# Side-chain swaps in a nanobody directed at UreE

The target was the UreE urease accessory N-terminal domain-containing protein from Ureaplasma.

Target sequence, possibly a single domain: MIYKEIVRNIIKHPLILPDGKHYHLHKILTSKDELRKGEVTLVAENGKEYTVDLSAFVDLLVDGDCIFDDNHSLVALYFDDAK

Starting nanobody, numbered sequentially rather than by an antibody scheme: QLQLVESGGGLVQPGGSLRLSCEASGFTFSDSDMGWYRQAPGKQRELVAYILYYGSTLYADSVKGRFTISRDNAKNTVYLQMNSLRPEDTAIYYCAKLAVDSDGDVEFYWGKGTPVTVSS

In silico complex, binder last:
């Protein structure tokens, strides 16, 4: 599966969930330079791999942009570019 | 045990300025991302400004260039400087922390809010 879209942003649109519903957040720390390469495989904090190609709009990406939301789990991008 | 205490709200004229403060306790502040959200009557709570532990910031489009988020890790405090205030900025302003526990469960923690009214 190659992820090519942002489906939501967890920071801009906070979760307000009904009782008993839970989300799991898996963070991917990356950089815009990495994503400019085209198709890349990233590793989330939980060790899972995600192949993405977001190069078409990488300059629009912001912290908390999610590539995945299945109503149970979120996978979000975070950009620690402070080399 | 986790506490977020907002202060600095009040009544101000259009074009005026306010500075909000949020003092945090019960967690390691320097490792935490912090934010300001607001809720006007009859509306959903929305992002105002957010600051990541590594210093990156996000702003709602409606406040860019007018509001500035900052943090002081020595005082466990996050700030919101609000300039050029408009009547549409009227809301209750909430300090927030996004937490993820060891099981990966996501939760927003909210302060009790500080009201801001912009009116002539």
């Amino acid at each position: 599966m190659i992820y090519k879209e942002i489906v939501r942003n967890i920071i801009k649109h906070p979760l307000i969930l009904p009782d008993g519903k839970h989300y799991h957040l898996h963070k991917i720390l990356t950089s815009k330079d990495e994503l400019r390469k085209g198709e890349v495989t990233l590793v989330a904090e939980n060790g899972k791999e995600y192949t993405v190609d977001l190069s078409a709009f990488v300059d629009l990406l912001v912290d908390g942009d999610c590539i995945f939301d299945d109503n149970h789990s979120l996978v979000a991008l975070y950009f620690d570019d402070a080399k | 045990q986790l506490q977020l205490v907002e202060s600095g709200g009040g009544l101000v004229q259009p074009g005026g300025s306010l500075r909000l403060s949020c003092e945090a306790s019960g967690f390691t502040f320097s490792d935490s991302d912090m934010g300001w959200y607001r809720q006007a009557p009859g509306k959903q709570r929305e992002l105002v400004a957010y600051i990541l532990y590594y210093g990156s910031t996000l702003y709602a489009d409606s406040v860019k260039g007018r509001f500035t988020i900052s943090r002081d890790n020595a005082k466990n405090t996050v700030y919101l400087q609000m300039n050029s205030l408009r009547p549409e900025d009227t809301a209750i302003y909430y300090c927030a922390k996004l937490a993820v526990d060891s099981d990966g469960d996501v939760e927003f923690y909210w302060g009790k809010g500080t009201p801001v009214t912009v009116s002539s």

All structures and binding outcomes were computational predictions, and none was measured.

## 1. L52V+G104N

Variant L52V+G104N, assessed against the target, showed essentially no change in predicted affinity. In the binder's CDR2, the smaller Val52 still lay against target Asp63 and Tyr78. In CDR3, Asn104 kept the glycine's main-chain hydrogen bond to target Leu25 and added contact with His26, without evident benefit. The starting design remained the template.

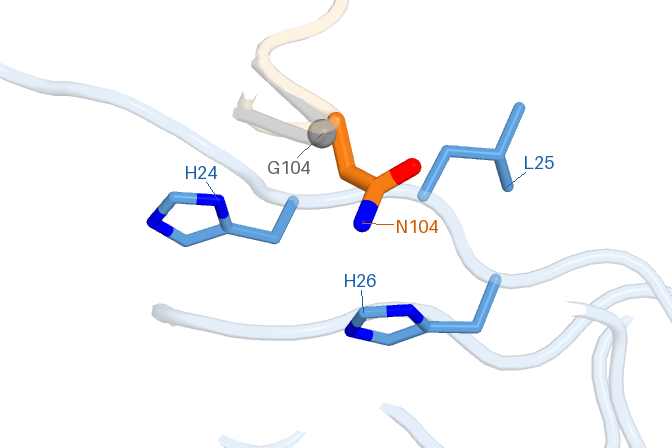
The G104N swap, with the old residue in gray, the new one in orange and target His24, Leu25 and His26 in blue. Each close-up shows one of several predicted models, with close polar atoms joined by dashes; the text follows the consensus of the predictions, so the two can differ.

## 2. L52F+L58N

When L52F+L58N was introduced, the predicted verdict for binding was impairment. In the template, Leu52 rested on target Asp63 and Tyr78, and Leu58 on target Ile11, Val62 and Asp63. The variant could not be placed reliably, so crowding by the ring and loss of nonpolar contact at position 58 were only possible explanations.

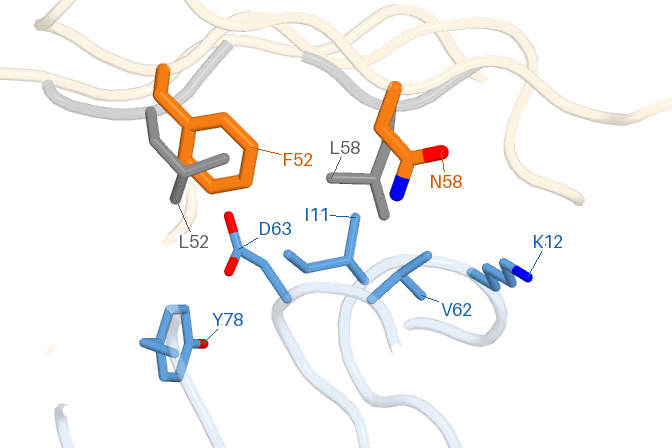
L52F+L58N beside target Ile11, Val62, Asp63 and Tyr78.

## 3. L58R+V106A

For variant L58R+V106A, computed target affinity was lower than the template's. One swap put a charge where binder Leu58 had met target Ile11 and Val62; the other shortened binder Val106, which had touched target Leu15 and Leu25. No dependable binding geometry emerged, and neither swap could be blamed alone.

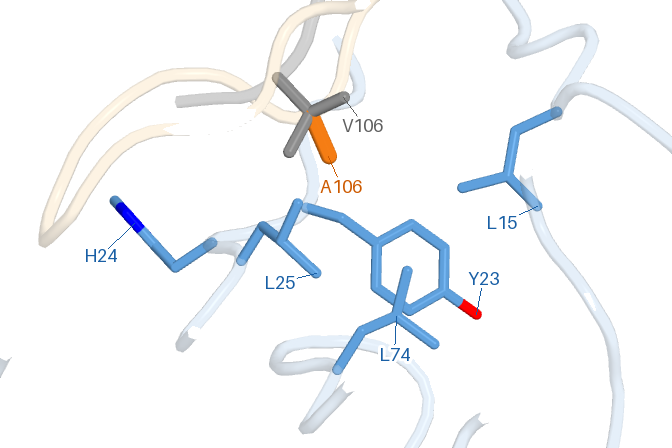
V106A near target Leu15, Tyr23 and Leu25.

## 4. S56K+F108R

Variant S56K+F108R showed a large loss in predicted affinity for the target. Binder Ser56 had hydrogen-bonded to target Asp63, and binder Phe108 had covered target Pro14. The new arrangement was uncertain, but a flexible, charged arginine was plausibly a poor substitute for an aromatic face against proline.

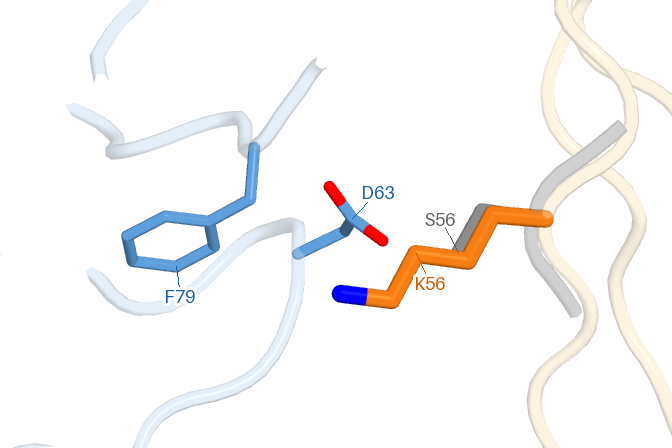
S56K, laid onto the template's pose, with target Asp63 and Phe79.

## 5. Y50N+Y54V+D103T

With Y50N+Y54V+D103T in place, binding was predicted to be severely impaired. In the template, Tyr50 lay on target Ile11, Tyr54 hydrogen-bonded to target Asp63 and the Phe79 backbone, and Asp103 bonded through its main chain to target His24. Removing two rings may have stripped too much surface from CDR2, although the variant's position was too uncertain to confirm this.

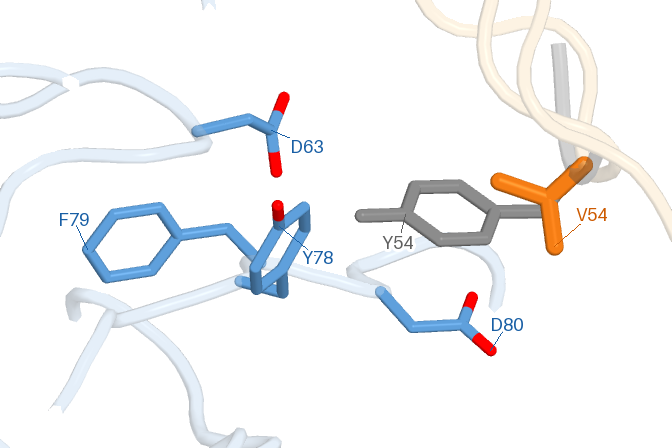
Y54V, superimposed on the template's pose, with target Asp63, Phe79 and Asp80.

## 6. L52V+V100S

The modelled affinity of L52V+V100S was similar to that of the template, which was retained. Binder Val52 touched target Asp63 but no longer Tyr78, and Ser100 gave up the valine's contact with target Leu25. Elsewhere, binder Asp33 formed a salt bridge with target Lys27, and hydrogen bonding to target His24 shifted from binder Asp103 and Asp105 to Gly104. The gains may have offset the losses.

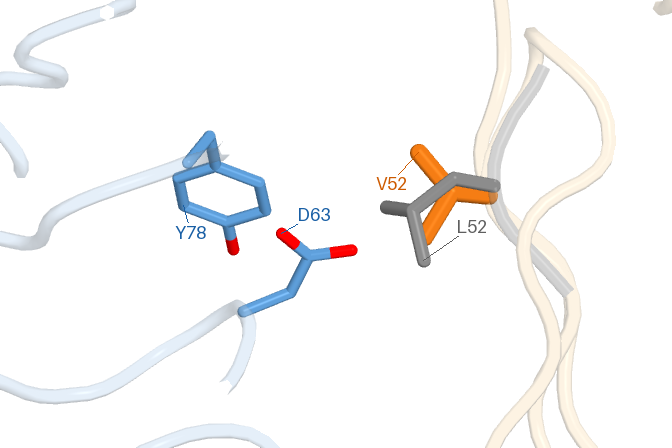
L52V beside target Asp63 and Tyr78.

## 7. G104S+F108L

Evaluated against the target, G104S+F108L gave a large predicted loss in affinity. Binder Gly104 had paired its backbone with that of target Leu25, while Phe108 had rested on target Pro14. Serine restricts the backbone more than glycine, and leucine lacks a flat ring. Either could have mattered, but no trustworthy complex was obtained to distinguish them.

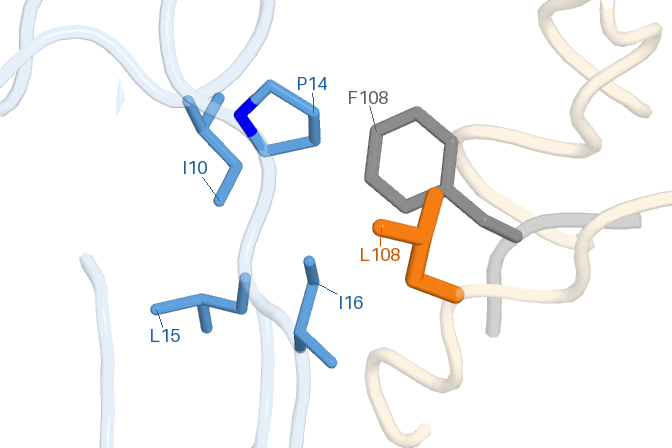
F108L among target Ile10, Pro14, Leu15 and Ile16.

## 8. D105E+V106A

When D105E+V106A was introduced, the computed verdict for binding was improvement. Binder Asp105 had hydrogen-bonded to target His24; the longer Glu105 instead bonded to and lay against His22. Binder Ala106 lost the valine's contacts with target Leu15 and Leu25 but preserved the main-chain bond to Tyr23, and binder Leu58 gained contact with target Lys12.

The longer reach at 105, the smaller side chain at 106, or both may have seated CDR3 more comfortably. V106A had also been part of variant 3, showing how little a combined loss reveals about each member. This variant became the template.

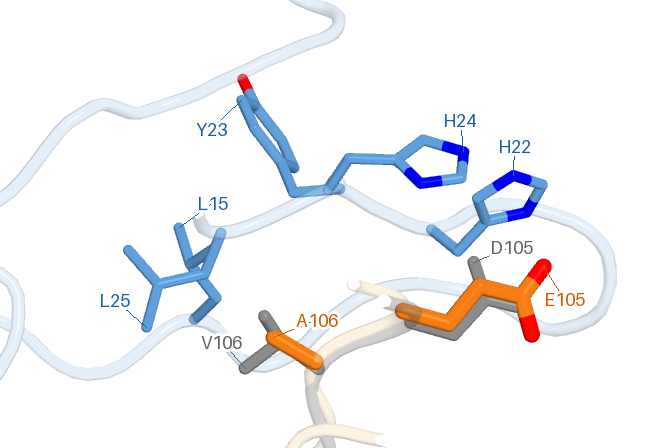
D105E+V106A with target Leu15, His22, Tyr23, His24 and Leu25.

## 9. L52R+Y54F+E105Q

For L52R+Y54F+E105Q, predicted target affinity was higher than the template's. Binder Arg52 kept the leucine's contacts with target Asp63 and Tyr78 and added salt bridges to Asp63 and Asp80. Without its hydroxyl, binder residue 54 lost both hydrogen bonds and lay against target Asp80 and Ala82. Gln105 held target His22 as glutamate had, suggesting that this contact needed no charge.

Matching a cation to the acidic patch was a plausible source of the gain, which came despite the loss of hydrogen bonds from binder Ser56 and Asp103. All three swaps were carried forward.

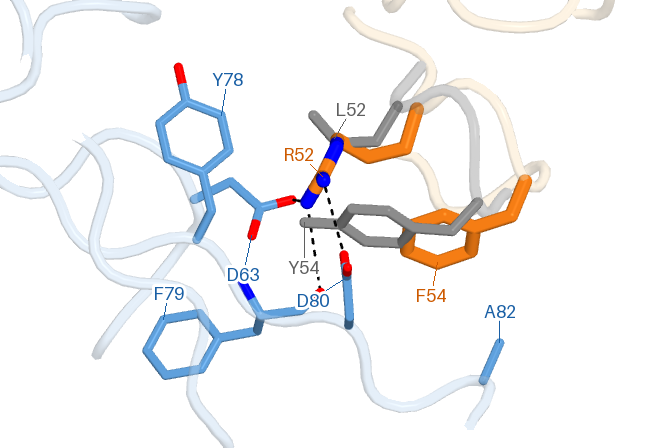
L52R+Y54F with target Asp63, Tyr78, Asp80 and Ala82.

## 10. Y50F+L98V+D103T

Variant Y50F+L98V+D103T showed a steep fall in computed affinity. Binder Phe50 still met target Ile11, but the shorter Val98 no longer reached target Ile10, and position 103 stayed peripheral. Binder Arg52 also lost its contact with target Tyr78 and its bridge to Asp80, so these modest swaps may together have unsettled both CDR2 and CDR3.

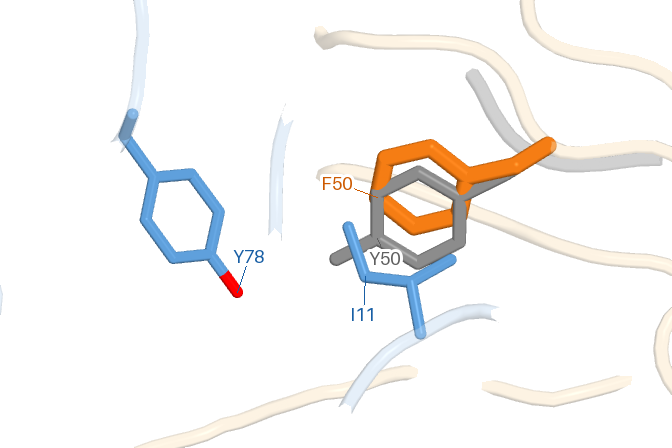
Y50F beside target Ile11 and Tyr78.

## 11. D33A+Q105L

Introducing D33A+Q105L was predicted to impair binding greatly. Asp33, in the binder's CDR1, had only grazed target Tyr78, and alanine made no lasting contact. Binder Leu105 lay against target His22 and His24 but could not supply the glutamine's hydrogen bond. That loss may have been compounded in CDR2, where Arg52 and Phe54 both disengaged from target Asp80.

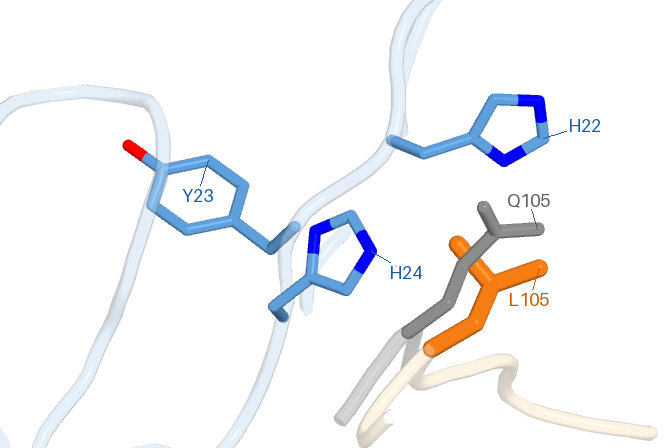
Q105L alongside target His22, Tyr23 and His24.

## 12. R52F+L58I+F108W

Relative to the template, R52F+L58I+F108W had far lower predicted affinity. Binder Phe52 touched target Ile11, Asp63 and Tyr78 but formed no salt bridges, and residue 58 exchanged target Lys12 and Val62 for Ile11. Binder Trp108 stayed on target Pro14 and added a hydrogen bond to Tyr23, while binder Phe54 and Val100 lost their packing. Leaving the acidic patch without a countercharge was a likely cost, though not an isolated one.

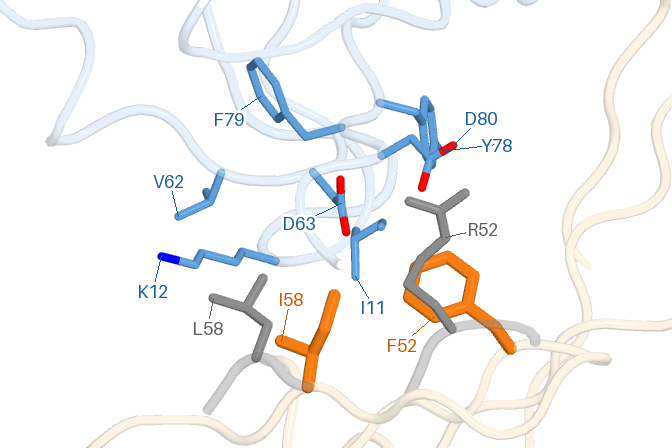
R52F+L58I with target Ile11, Lys12, Val62, Asp63, Tyr78 and Asp80.

## 13. F54R+Q105S+A106S

Modelled against the target, F54R+Q105S+A106S showed a large loss in affinity. Binder residue 54 moved from target Asp80 and Ala82 to Asp81, and Arg52 lost its bridge to target Asp80. Binder Ser105 gave up the hydrogen bond to target His22 for a backbone bond to His24, whereas Ser106 remained paired with target Tyr23. The new polar contacts apparently did not replace the aromatic ring and the longer glutamine.

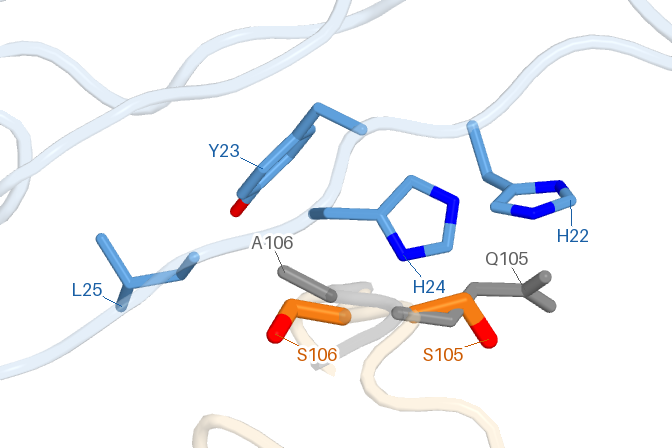
Q105S+A106S along target His22, Tyr23, His24 and Leu25.

## 14. D103E+F108W

With D103E+F108W introduced, binding was predicted to improve. Binder Glu103, like the aspartate, only brushed target His24 and His26. Trp108 gave up the phenylalanine's contact with target Ile10 but still covered Pro14 and hydrogen-bonded to Tyr23, as an indole can and a phenyl ring cannot. Binder Ala106 also settled against target Tyr23, and framework Trp110 against target Ile16.

These contacts pointed to the tryptophan, although it was never tried alone and had not rescued variant 12. Both swaps entered the template. In its model, Arg52 bridged only to target Asp63, and Phe54 lay on target Lys83.

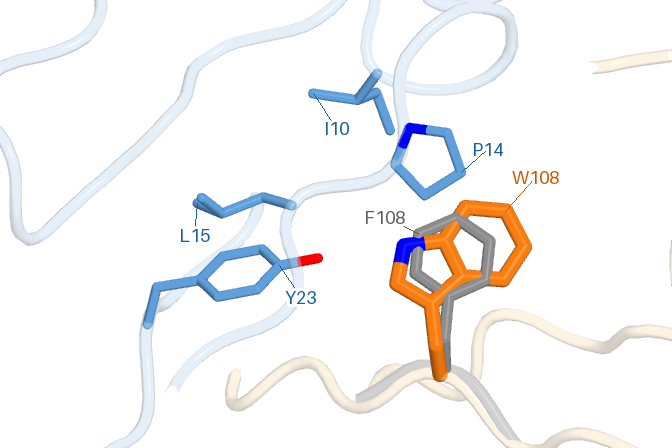
F108W with target Ile10, Pro14, Leu15 and Tyr23.

## 15. R52N+F54Y

For R52N+F54Y, expected target affinity was far below the template's. The short, neutral Asn52 could not reproduce the arginine's salt bridge with target Asp63, while Tyr54 restored a hydroxyl to the ring that had met target Lys83. The complex could not be modelled with confidence, but the result agreed with variant 12 in suggesting that the positive charge mattered.

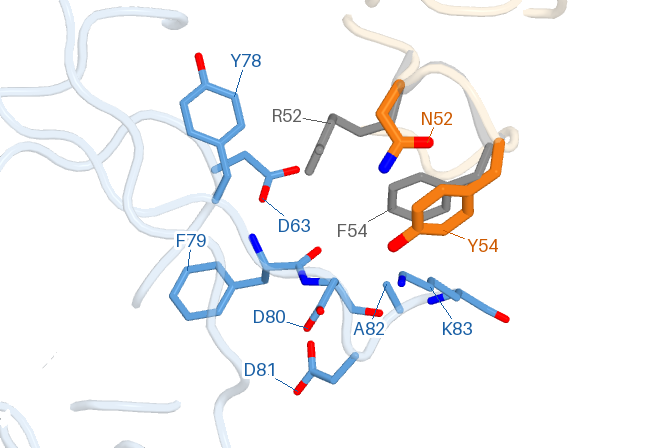
R52N+F54Y, overlaid on the template's pose, with target Asp63, Tyr78, Asp80 and Lys83.

## 16. Y50W+V100Y+W108Y

Variant Y50W+V100Y+W108Y gave a large drop in predicted affinity. Binder Trp50 kept the contact with target Ile11, and Tyr100 reached target Lys27 as well as Leu25. Binder Tyr108 remained on target Pro14 but hydrogen-bonded to the Ile10 backbone instead of Tyr23. Apart from that exchange, the contacts offered little explanation for so large a loss.

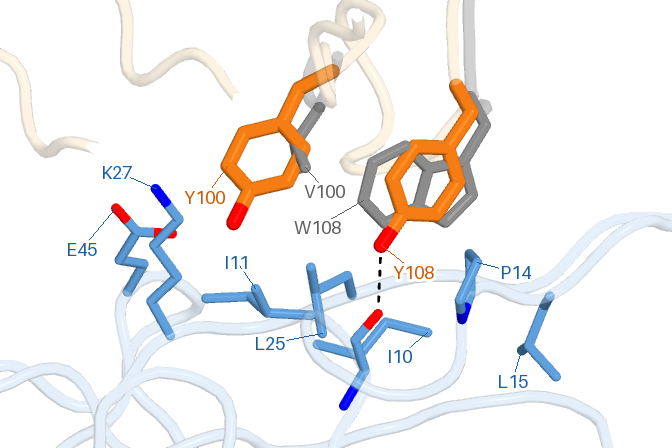
V100Y+W108Y with target Ile10, Pro14, Leu25 and Lys27.

## 17. F54W+A106Y

When F54W+A106Y was introduced, the computed verdict for binding was severe impairment. Binder Trp54 left target Lys83 and merely skimmed Phe79 and Asp80. Tyr106 kept its main-chain bond and spread over target Leu15, Tyr23, Leu25 and Leu74, yet binder Trp110 lost target Ile16. Bulk at 106 may have gained local contact at the expense of the neighbouring fit.

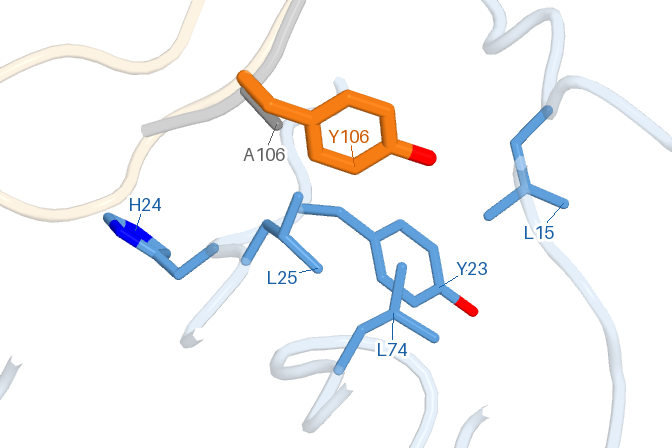
A106Y among target Leu15, Tyr23, Leu25 and Leu74.

## 18. Q105D+A106V

The predicted affinity of Q105D+A106V was lower than the template's. Both swaps restored starting residues. Binder Asp105 hydrogen-bonded to target His24 rather than His22, and Val106 regained target Leu15 and Leu25, while Trp110 again parted from target Ile16. The result mirrored variant 8, supporting a longer polar residue followed by alanine without separating their contributions.

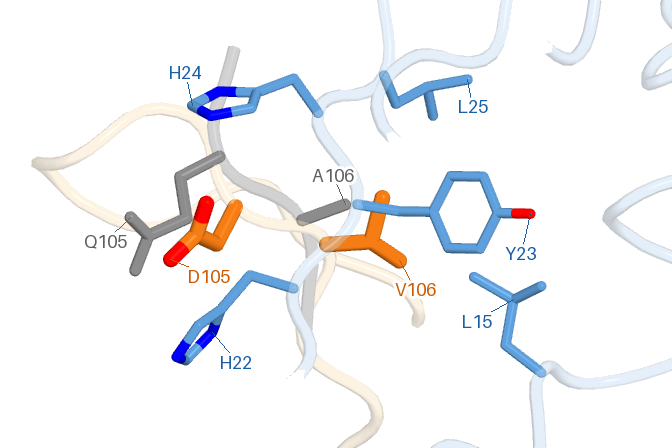
Q105D+A106V beside target Leu15, His22, His24 and Leu25.

## 19. Y50M+Q105T+A106L

Assessed against the target, Y50M+Q105T+A106L showed a large computed loss in affinity. Binder Met50 still touched target Ile11, Thr105 met target His22 without a hydrogen bond, and Leu106 added contact with target Leu25. Despite several new contacts elsewhere, binder Trp110 lost target Ile16, as it had with tyrosine and valine at 106. This again suggested a cost of bulk, perhaps alongside that of the missing ring at 50 and bond at 105.

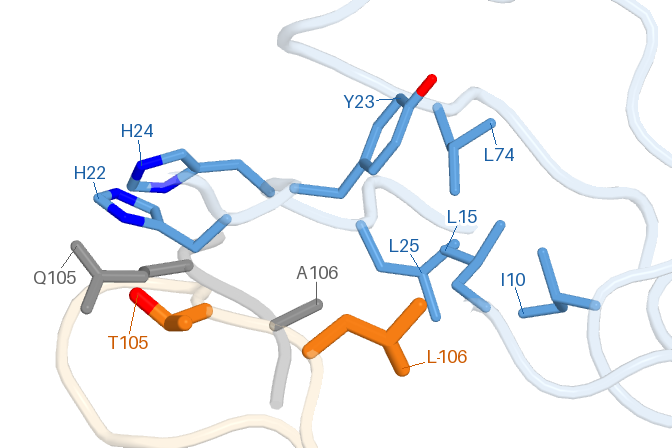
Q105T+A106L with target His22, Tyr23 and Leu25.

## The best design and what the target favored

Variant 14 was the best overall, with a confidently modelled interface and far better predicted binding than the start. It carried L52R+Y54F+D103E+D105Q+V106A+F108W.

Final sequence: QLQLVESGGGLVQPGGSLRLSCEASGFTFSDSDMGWYRQAPGKQRELVAYIRYFGSTLYADSVKGRFTISRDNAKNTVYLQMNSLRPEDTAIYYCAKLAVDSEGQAEWYWGKGTPVTVSS

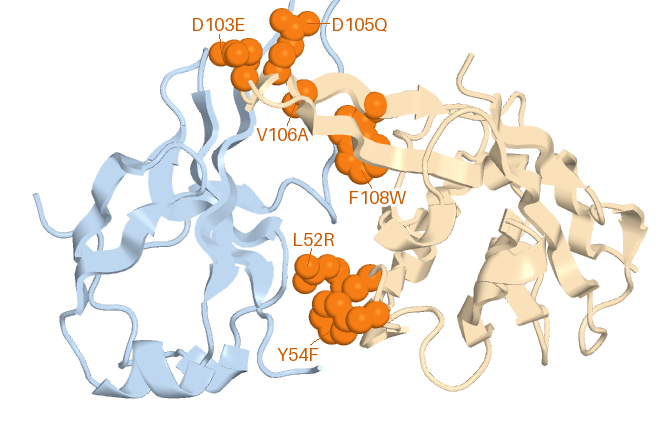
The final complex, with the target in pale blue, the binder in pale orange and the side chains that differ from the start as orange spheres.

The predictions favored a binder that engaged three regions, although swaps always came in groups and individual preferences remained inferences. At the acidic patch around target Asp63, they favored a long cation at binder position 52, namely arginine, with phenylalanine at 54. Along target His22 to Leu25, they favored main-chain pairing through binder Gly104 and Ala106, with glutamine or glutamate at 105 to hydrogen-bond to His22 and a compact Val100 beside Leu25. At target Pro14, they favored binder Trp108, which combined an aromatic face with a hydrogen bond to target Tyr23. Binder Tyr50 and Leu58, with framework Tyr37, Leu47 and Trp110, covered the surrounding target loop from Ile11 to Ile16.

The predictions disfavored variants that removed the charge from binder position 52, made 105 short or nonpolar, enlarged Ala106, or lost the aromatic ring at 50 or 108. Larger side chains often touched more of the target in variants with weaker predicted binding, so matched charge, suitable hydrogen-bond reach and an uncrowded backbone pairing were better guides than added contact alone.